Q: The target is a bacterial 4-oxalocrotonate tautomerase domain-containing protein: MPFIHIKSLPFEQPRDISEILQRITEDFSNVSGIDKQHITVTWDLLSAGHYAVAGEVSEFQPESAHPLLVEMLLPDFNSREAIGEYIKAVAESLSRHAQIPINNLFVNCHLARSGQVFDAGEMVHW

The starting nanobody is: DVQLQASGGGSVQAGGSLRLSCVASQNVSTFYFMGWYRQVPGSQRERVALIAARTTKYAGSVEGRFTISRDNAKNSIYLQMNNLKPEDSAVYYCRAYDGKYYWGQGTQVTVSS

The two are predicted to dock like this:
């Protein structure tokens, strides 16, 4: 952790998703001070038409109306202020490297409780 | 393998101060979090303080009196313990997590009334 999960429709004008994931990792590490070895970023491409907003579907990722959906998972030892900074760091990095208007992103953060994480063969307590 | 060396324990009168140090054999910036724990004989280890990138946390019994800090250049974390009380007497351990847990050897803190 942190875990950062991105969902979008396919892009009509292709993006180098692998490079974007690498850039987000670097940007987040620089802003947060968290070593990049602890950062996981994934990007799920939804099938064309498998994303409705207000009942409207689209084949390709538009610049508006269908925000990229981002879910983050962080430990609950993080302060509200730090979480806010981390959310902004992800949104700004994703907008810049994916060339998506920042107003077409939705970022939410979930907190994991101590003792409710299994990682590298062990239960994690903080 | 990762080694943590805790030091700075000793004897002090109530109201006094001590500073504990924990030196790691690797760059402390690579750990996701580090912390200090303490144990009295016959009890489980309890968390005293935790430090992560932009966050510190404290046990309620030490908040306002103890301060955890990190010095990346010296591969160290510290615990500044002020206004010590007899109930703070324990063996203090540093801990680190990078996907595995590492424990330092303990350092004894004794606070006399």
């Amino acid at each position: 952790m942190p875990f950062i999960h991105i969902k979008s429709l396919p892009f009509e004008q292709p993006r180098d998703i692998s490079e974007i994931l690498q850039r987000i990792t670097e940007d987040f590490s620089n802003v947060s001070g968290i070593d990049k070895q602890h950062i996981t970023v994934t990007w799920d491409l939804l099938s064309a038409g498998h994303y409705a907003v207000a009942g409207e579907v689209s084949e390709f990722q538009p610049e508006s109306a269908h925000p990229l959906l981002v879910e983050m998972l962080l430990p609950d030892f993080n302060s509200r202020e730090a979480i806010g900074e981390y959310i902004k760091a992800v949104a700004e990095s994703l907008s810049r490297h994916a060339q998506i208007p920042i107003n077409n992103l939705f970022v939410n953060c979930h907190l994991a409780r101590s003792g409710q994480v299994f990682d590298a063969g062990e239960m994690v307590h903080w | 393998d990762v080694q943590l060396q805790a030091s700075g324990g000793g004897s002090v009168q109530a109201g006094g101060s001590l500073r504990l140090s924990c030196v790691a054999s690797q760059n402390v910036s690579t750990f996701y979090f580090m912390g200090w724990y303490r144990q009295v004989p016959g009890s489980q280890r309890e968390r005293v303080a935790l430090i992560a990138a932009r966050t510190t946390k404290y046990a309620g019994s030490v908040e306002g009196r103890f301060t955890i800090s990190r010095d990346n250049a010296k591969n160290s974390i510290y615990l500044q313990m002020n206004n010590l009380k007899p109930e703070d007497s324990a063996v203090y351990y540093c801990r680190a997590y990078d996907g595995k847990y590492y424990w330092g050897q303990g350092t004894q803190v004794t606070v006399s009334s």

A: Every structure and outcome here reflects how a prediction model sees the interface, and none is a laboratory measurement.

Q: Numbering the nanobody sequentially along its chain, the first step changes alanine 53 to glycine in CDR2. What happens?

A: It is a better predicted binder and becomes the working design. Ala53 rests against the target's Gly33 and Ile34, whereas glycine only grazes that stretch. The binder's Arg54 gains a backbone-to-backbone hydrogen bond with target Ser32, and its Thr55 gains a hydrogen bond to target Tyr86. Some packing is lost: binder Tyr32, Arg54 and Thr55 ease off target Phe77, Tyr86 and Asn78, respectively. Removing the methyl group may let the loop settle where it can form the new bonds.

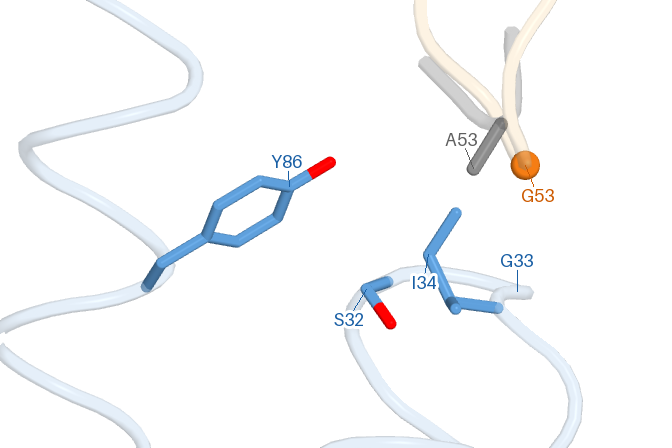
Alanine 53 to glycine, with the old side chain in gray, the new residue in orange, and target Ser32, Gly33, Ile34 and Tyr86 in blue. Here and below, any dashes link polar atoms that lie close in one sampled model; the discussion ignores those that don't recur across predictions.

Q: What about phenylalanine 33 to isoleucine in CDR1, with tyrosine 101 to glutamine in CDR3?

A: The pair scores about level with the working design and is not kept. Phe33 lies against target Trp126, while isoleucine meets target Phe77 instead. Tyr101 touches target Val124 and hydrogen bonds to the backbone of His125; glutamine bonds to the backbone of target Met123. The new contacts may simply compensate for the old.

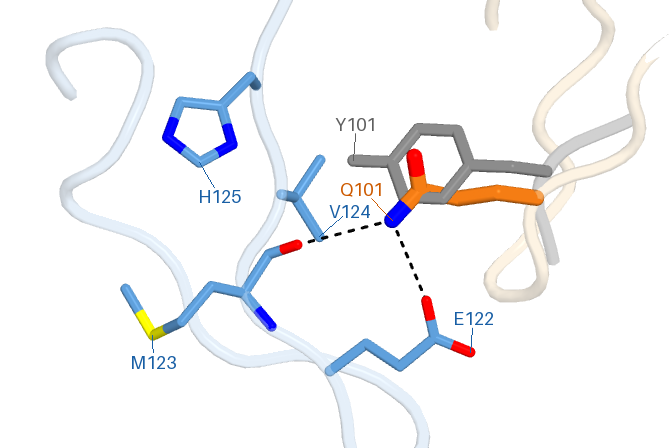
Tyrosine 101 to glutamine, beside target Glu122, Met123, Val124 and His125.

Q: How does tyrosine 32 to asparagine, in CDR1, fare?

A: It is predicted to bind far more weakly, so Tyr32 stays. The tyrosine nestles among the target's Met1, Pro2, Ile34, His38 and Pro75. Asparagine reaches only His38 of these, touching it and forming a hydrogen bond. A short polar side chain probably leaves this largely nonpolar pocket unfilled, and a new contact between binder Phe33 and target Val124 does not make up for it.

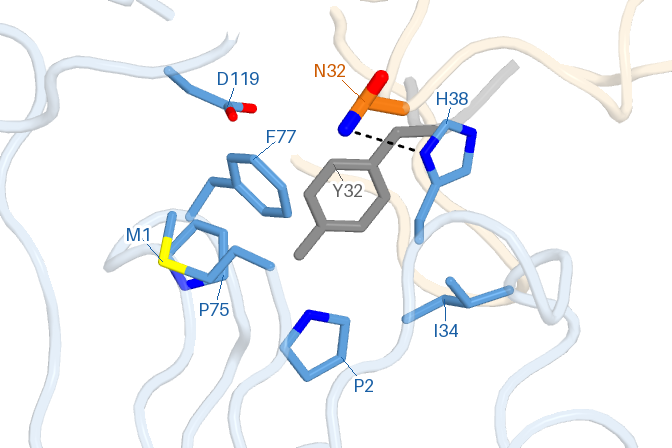
Tyrosine 32 to asparagine, among target residues including Met1, Pro2, Ile34, His38 and Pro75.

Q: And tyrosine 32 to threonine together with phenylalanine 33 to tryptophan?

A: This scores far below the working design and is dropped. The model cannot place the variant reliably, so there are no new contacts to read. Losing the Tyr32 ring from its pocket is a plausible cause, given the asparagine result, but this step does not separate the two changes.

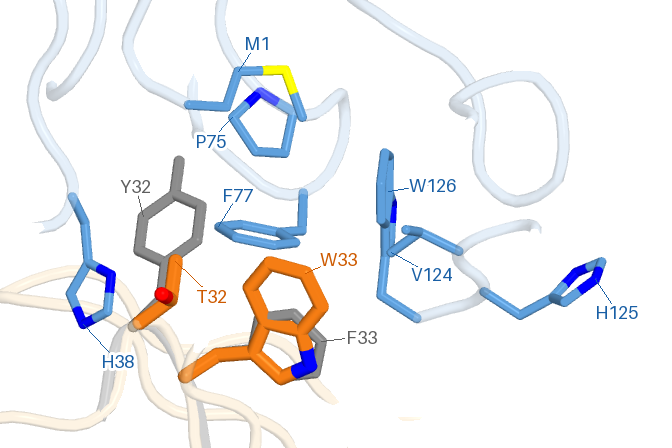
Tyrosine 32 to threonine and phenylalanine 33 to tryptophan, with target residues including Met1, His38, Phe77 and Trp126.

Q: In CDR3, what does tyrosine 97 to aspartate do?

A: It gives a poorer predicted binder, and Tyr97 is retained. The tyrosine hydrogen bonds to target Asp119 and leans on target Val124. Aspartate loses the bond and hardly reaches the valine. It is probably too short, and its negative charge may also be unwelcome near Asp119.

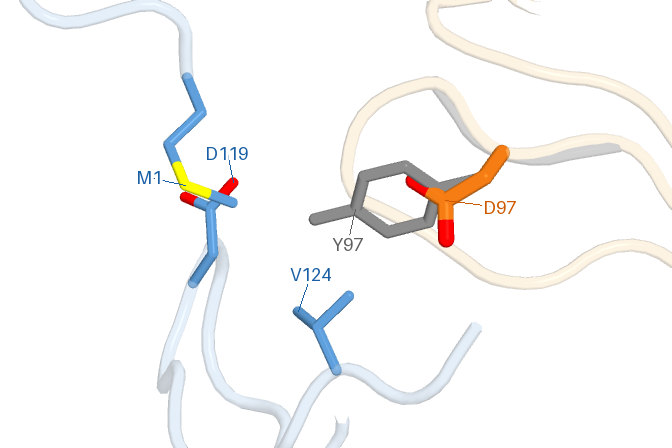
Tyrosine 97 to aspartate, with target Met1, Asp119 and Val124.

Q: The next step is serine 29 to asparagine in CDR1. How does it compare?

A: Predicted binding is essentially unchanged, and the working design keeps serine. Either residue only brushes target Asp35, so exchanging these small polar side chains at the rim seems to offer little to gain or lose.

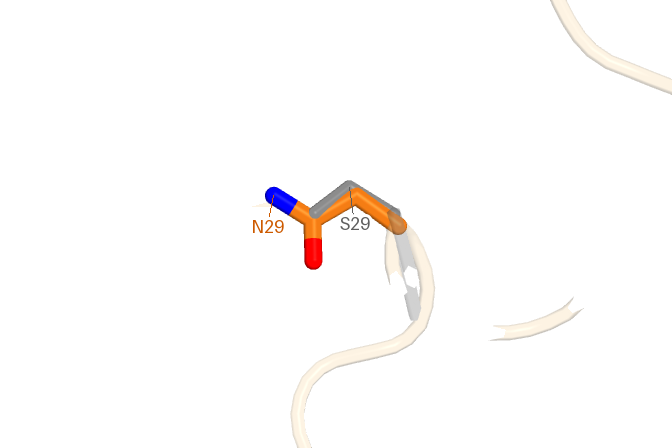
Serine 29 to asparagine, with no target residue close enough to be drawn.

Q: What comes of tyrosine 32 to phenylalanine?

A: It scores about the same and is not adopted. Phenylalanine fills the same pocket, keeps the backbone hydrogen bond to target His38 and also touches target Phe77. Set beside the asparagine result, this suggests that the aromatic ring matters here and the hydroxyl is dispensable.

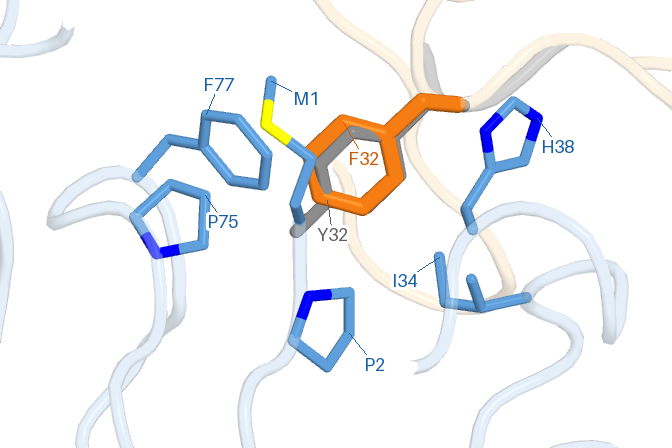
Tyrosine 32 to phenylalanine, among target Met1, Pro2, Ile34, His38, Pro75 and Phe77.

Q: How about phenylalanine 33 to asparagine, plus glycine 99 to aspartate in CDR3?

A: The combination is computed to be unfavorable and is set aside. Phe33's contact with target Trp126 disappears, and asparagine scarcely reaches target Phe77. Binder position 99 only skims target Ala120, before and after. Lost nonpolar packing could explain the result, though adding a charge or restricting the backbone at 99 could contribute too.

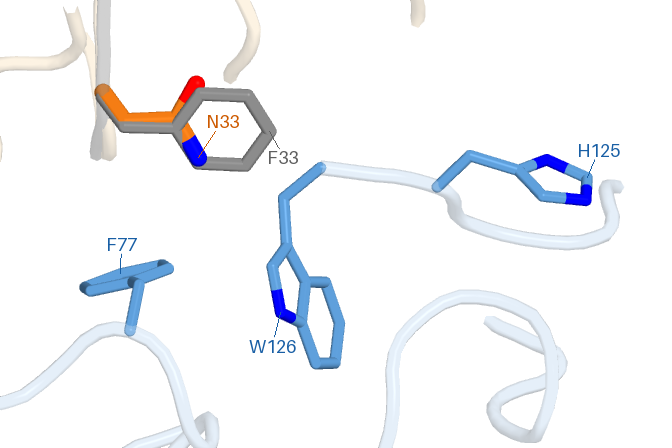
Phenylalanine 33 to asparagine, with target Phe77, His125 and Trp126.

Q: What follows from threonine 30 to serine in CDR1 and arginine 54 to valine in CDR2?

A: The result is on a par with the working design, which stays as it is. Serine preserves the backbone hydrogen bonds to target Gln37 and His38. Valine gives up arginine's bonds to the backbone of target Asn30 and Val31, but keeps the main-chain bond with target Ser32 and sits against that residue. The long, charged side chain appears replaceable.

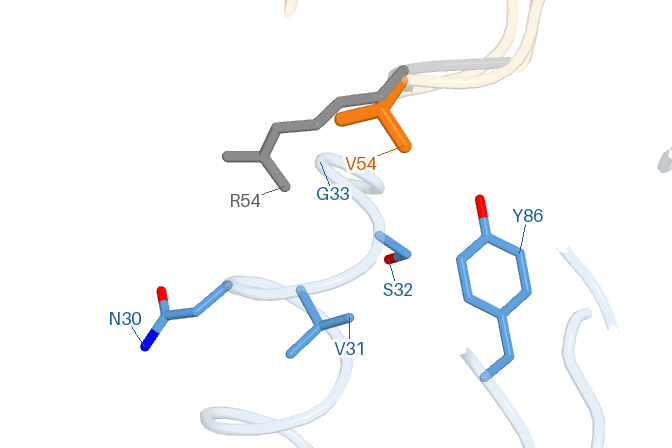
Arginine 54 to valine, beside target Asn30, Val31, Ser32, Gly33 and Tyr86.

Q: And arginine 54 to lysine by itself?

A: That is computed to be neutral and is not carried forward. Lysine, also long and positively charged, reproduces arginine's hydrogen bonds to target Asn30, Val31 and Ser32. It adds packing against target Ser32 and Gly33, with no evident benefit.

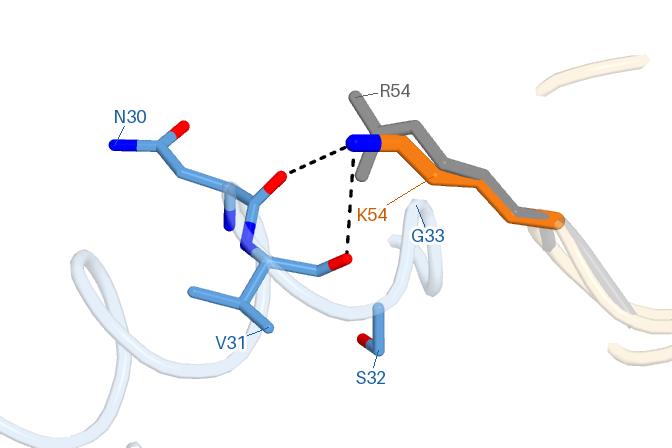
Arginine 54 to lysine, beside target Asn30, Val31, Ser32 and Gly33.

Q: What if arginine 54 to valine comes with threonine 55 to valine, its CDR2 neighbor?

A: This variant is predicted to bind more tightly, and both valines enter the working design. Val54 loses arginine's side-chain bonds but holds the backbone bond with target Ser32, and rests on Ser32 and Tyr86. Val55 trades threonine's hydrogen bond to target Tyr86 for contact with target Phe77.

Valine resembles threonine in shape, with a methyl in place of the hydroxyl, which may suit these aromatic surroundings. Since Val54 brings no gain when paired with Ser30, the benefit probably comes from Val55 or from the valines together; Val55 is not tested alone.

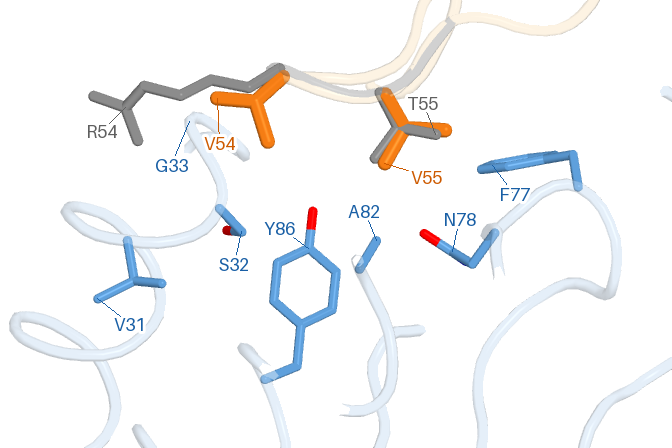
Arginine 54 to valine and threonine 55 to valine, with target residues including Ser32, Phe77, Asn78 and Tyr86.

Q: On that design, what does threonine 30 to serine do alone?

A: It leaves predicted binding about where it is, so Thr30 remains. The hydrogen bonds to target Gln37 and His38 come from the binder's backbone, which is presumably why removing a side-chain methyl matters so little.

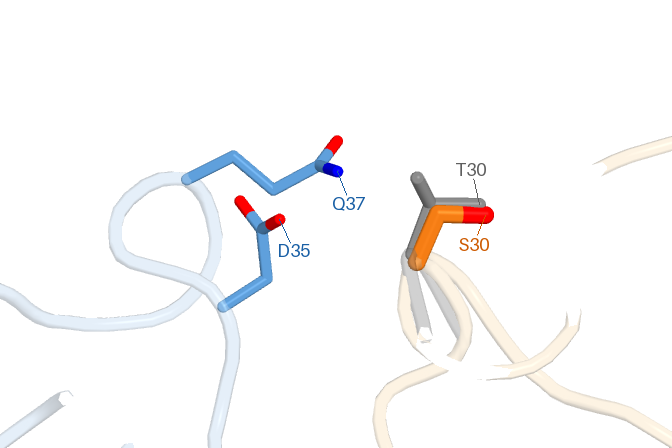
Threonine 30 to serine, near target Asp35 and Gln37.

Q: How does aspartate 98 to serine, in CDR3, turn out?

A: It scores roughly even and is not kept. Aspartate has only glancing contact with target His38, and serine with target Gln37 and His38. The negative charge seems to do little at this edge of the site.

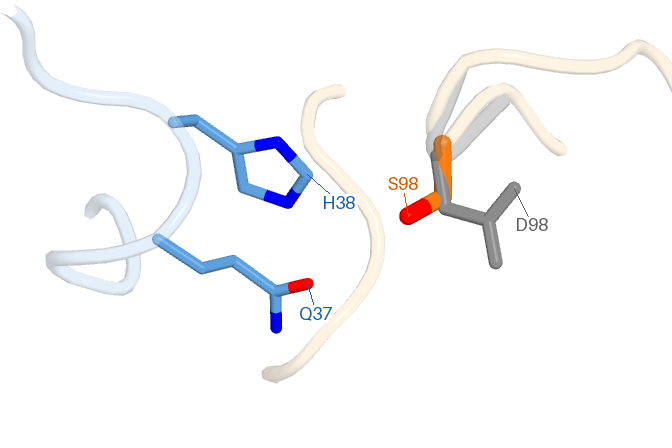
Aspartate 98 to serine, near target Gln37 and His38.

Q: Back in CDR2, what about alanine 52 to serine?

A: It is a comparable predicted binder, and Ala52 stays. Both small side chains fit against target Phe77, so the added hydroxyl is apparently accommodated without finding a hydrogen-bond partner on the target.

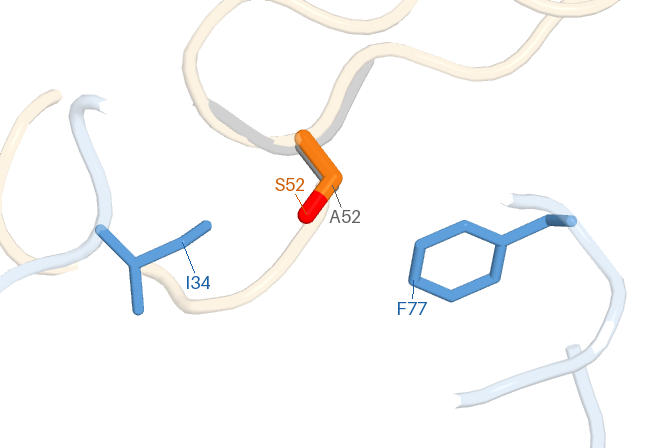
Alanine 52 to serine, with target Ile34 and Phe77.

Q: What is the outcome of phenylalanine 33 to tyrosine?

A: The prediction hardly shifts, and the working design keeps Phe33. In this design the ring lies against both Phe77 and Trp126 of the target, and tyrosine does likewise. The shared ring probably does the work, with the hydroxyl adding little.

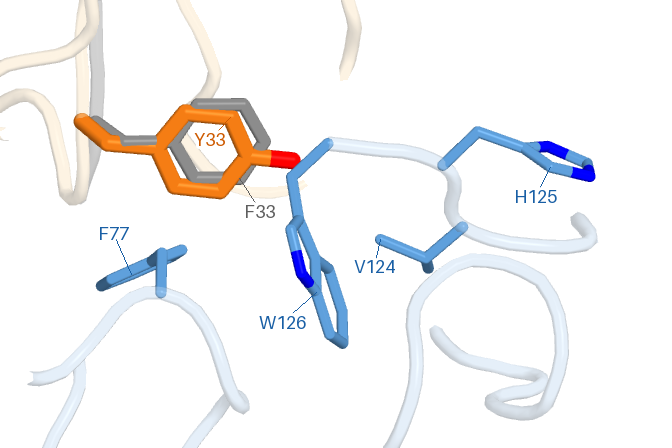
Phenylalanine 33 to tyrosine, with target Phe77, Val124, His125 and Trp126.

Q: And phenylalanine 31 to glutamine in CDR1, with glycine 53 to methionine?

A: That makes a far poorer predicted binder, and neither change is kept. Beforehand, Phe31 only grazes target His38, and Gly53 lightly touches target Ser32, Gly33 and Ile34. Afterward there is no dependable placement, so contacts cannot explain the loss. One possibility is that methionine is too bulky for a spot where even alanine scores below glycine.

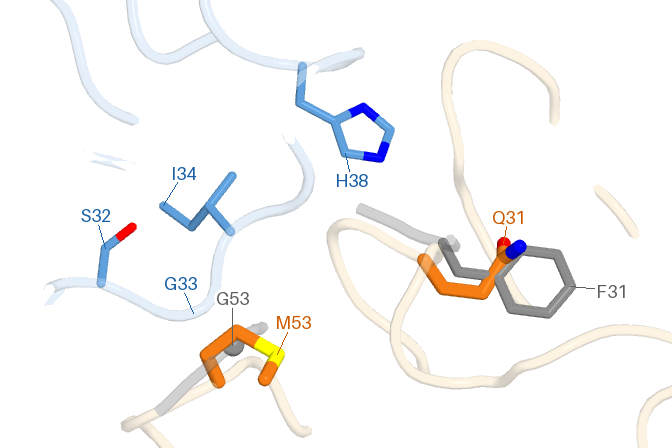
Glycine 53 to methionine and phenylalanine 31 to glutamine, with target Ser32, Gly33, Ile34 and His38.

Q: What does phenylalanine 31 to glutamine do on its own?

A: It scores about the same as the working design and is not adopted. Glutamine, like phenylalanine, makes only faint contact with target His38. This points to Met53 as the likely source of the previous step's large loss.

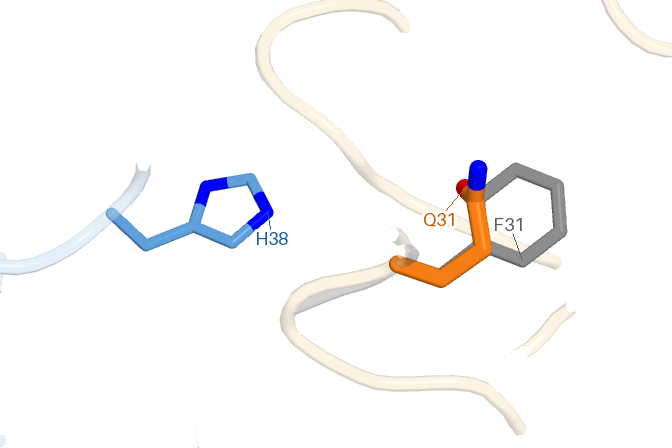
Phenylalanine 31 to glutamine, near target His38.

Q: How do phenylalanine 33 to tryptophan and valine 54 to tyrosine fare together?

A: They are computed to be neutral, leaving the working design as it is. Tryptophan keeps target Phe77 and Trp126 as partners and extends to Val124. Tyr54 retains the backbone bond with target Ser32 and lies along Val31, Ser32 and Gly33, but loses valine's contact with target Tyr86. Binder Tyr32 also picks up target Phe77. The larger rings evidently fit, yet broader contact does not by itself mean tighter predicted binding.

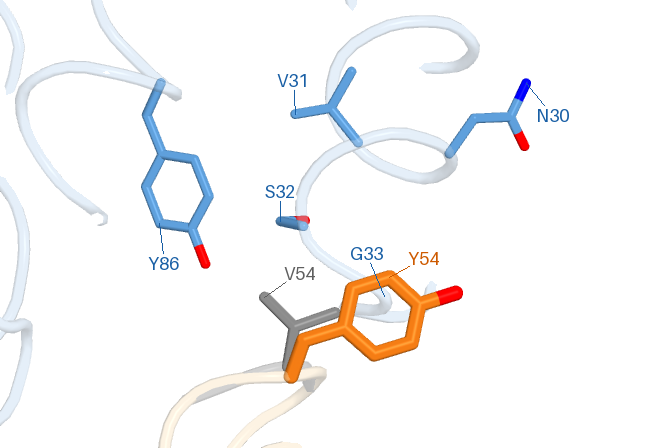
Valine 54 to tyrosine, beside target Asn30, Val31, Ser32, Gly33 and Tyr86.

Q: What happens with tyrosine 101 to serine in CDR3?

A: It scores above the working design and is carried forward. Tyrosine rests on target Val124 and hydrogen bonds to the backbone of target His125, whereas serine makes no lasting contact with the target. The contacts do not explain this gain.

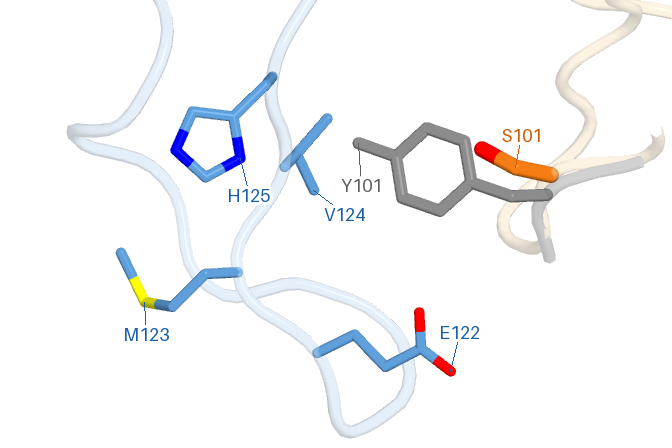
Tyrosine 101 to serine, with target Glu122, Met123, Val124 and His125.

Q: Which design comes out best overall?

A: The one combining alanine 53 to glycine, arginine 54 to valine, threonine 55 to valine and tyrosine 101 to serine. It is a far better predicted binder than the starting nanobody, and its interface is modelled with confidence.

Its sequence is: DVQLQASGGGSVQAGGSLRLSCVASQNVSTFYFMGWYRQVPGSQRERVALIAGVVTKYAGSVEGRFTISRDNAKNSIYLQMNNLKPEDSAVYYCRAYDGKSYWGQGTQVTVSS

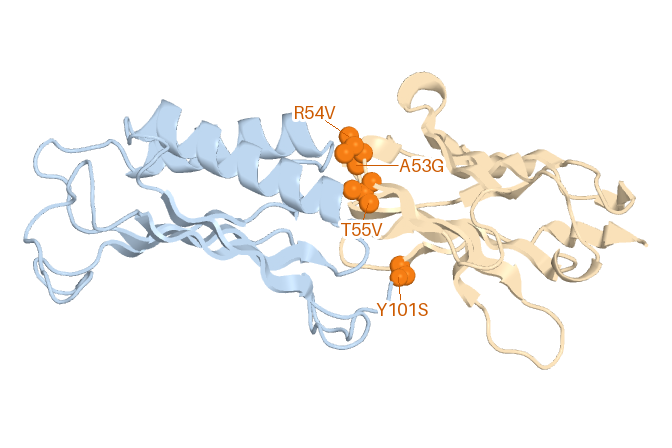
The whole final complex, with the target in pale blue, the binder in pale orange and the side chains that differ from the start as orange spheres.

Q: What does this target want from a binder?

A: The predictions favor an aromatic ring at binder position 32, tyrosine or phenylalanine, in the pocket formed by the target's Met1, Pro2, Ile34, His38 and Pro75. They also favor nonpolar cover for target Phe77 and Trp126. A large hydrophobic or aromatic residue at binder position 33 fits there, alongside the binder's Leu50, a small residue at 52 and Val55. Binder Arg47 and Lys57 also touch that patch, and binder Arg47 and Arg95 hydrogen bond to the backbone at the target's C-terminus, though these residues and Leu50 are untested.

In CDR2, the preferred arrangement is glycine at 53 followed by valines at 54 and 55. Position 54 accepts varied side chains, all retaining the backbone bond to target Ser32. In CDR3, tyrosine is favored over aspartate at 97, next to target Val124, and serine over tyrosine at 101. Binder positions 29, 30, 31 and 98 are indifferent to the changes tried.

The predictions argue against a short polar residue at 32 or aspartate at 97 and, less directly because those changes come in pairs, against bulk at 53 or a small polar residue at 33.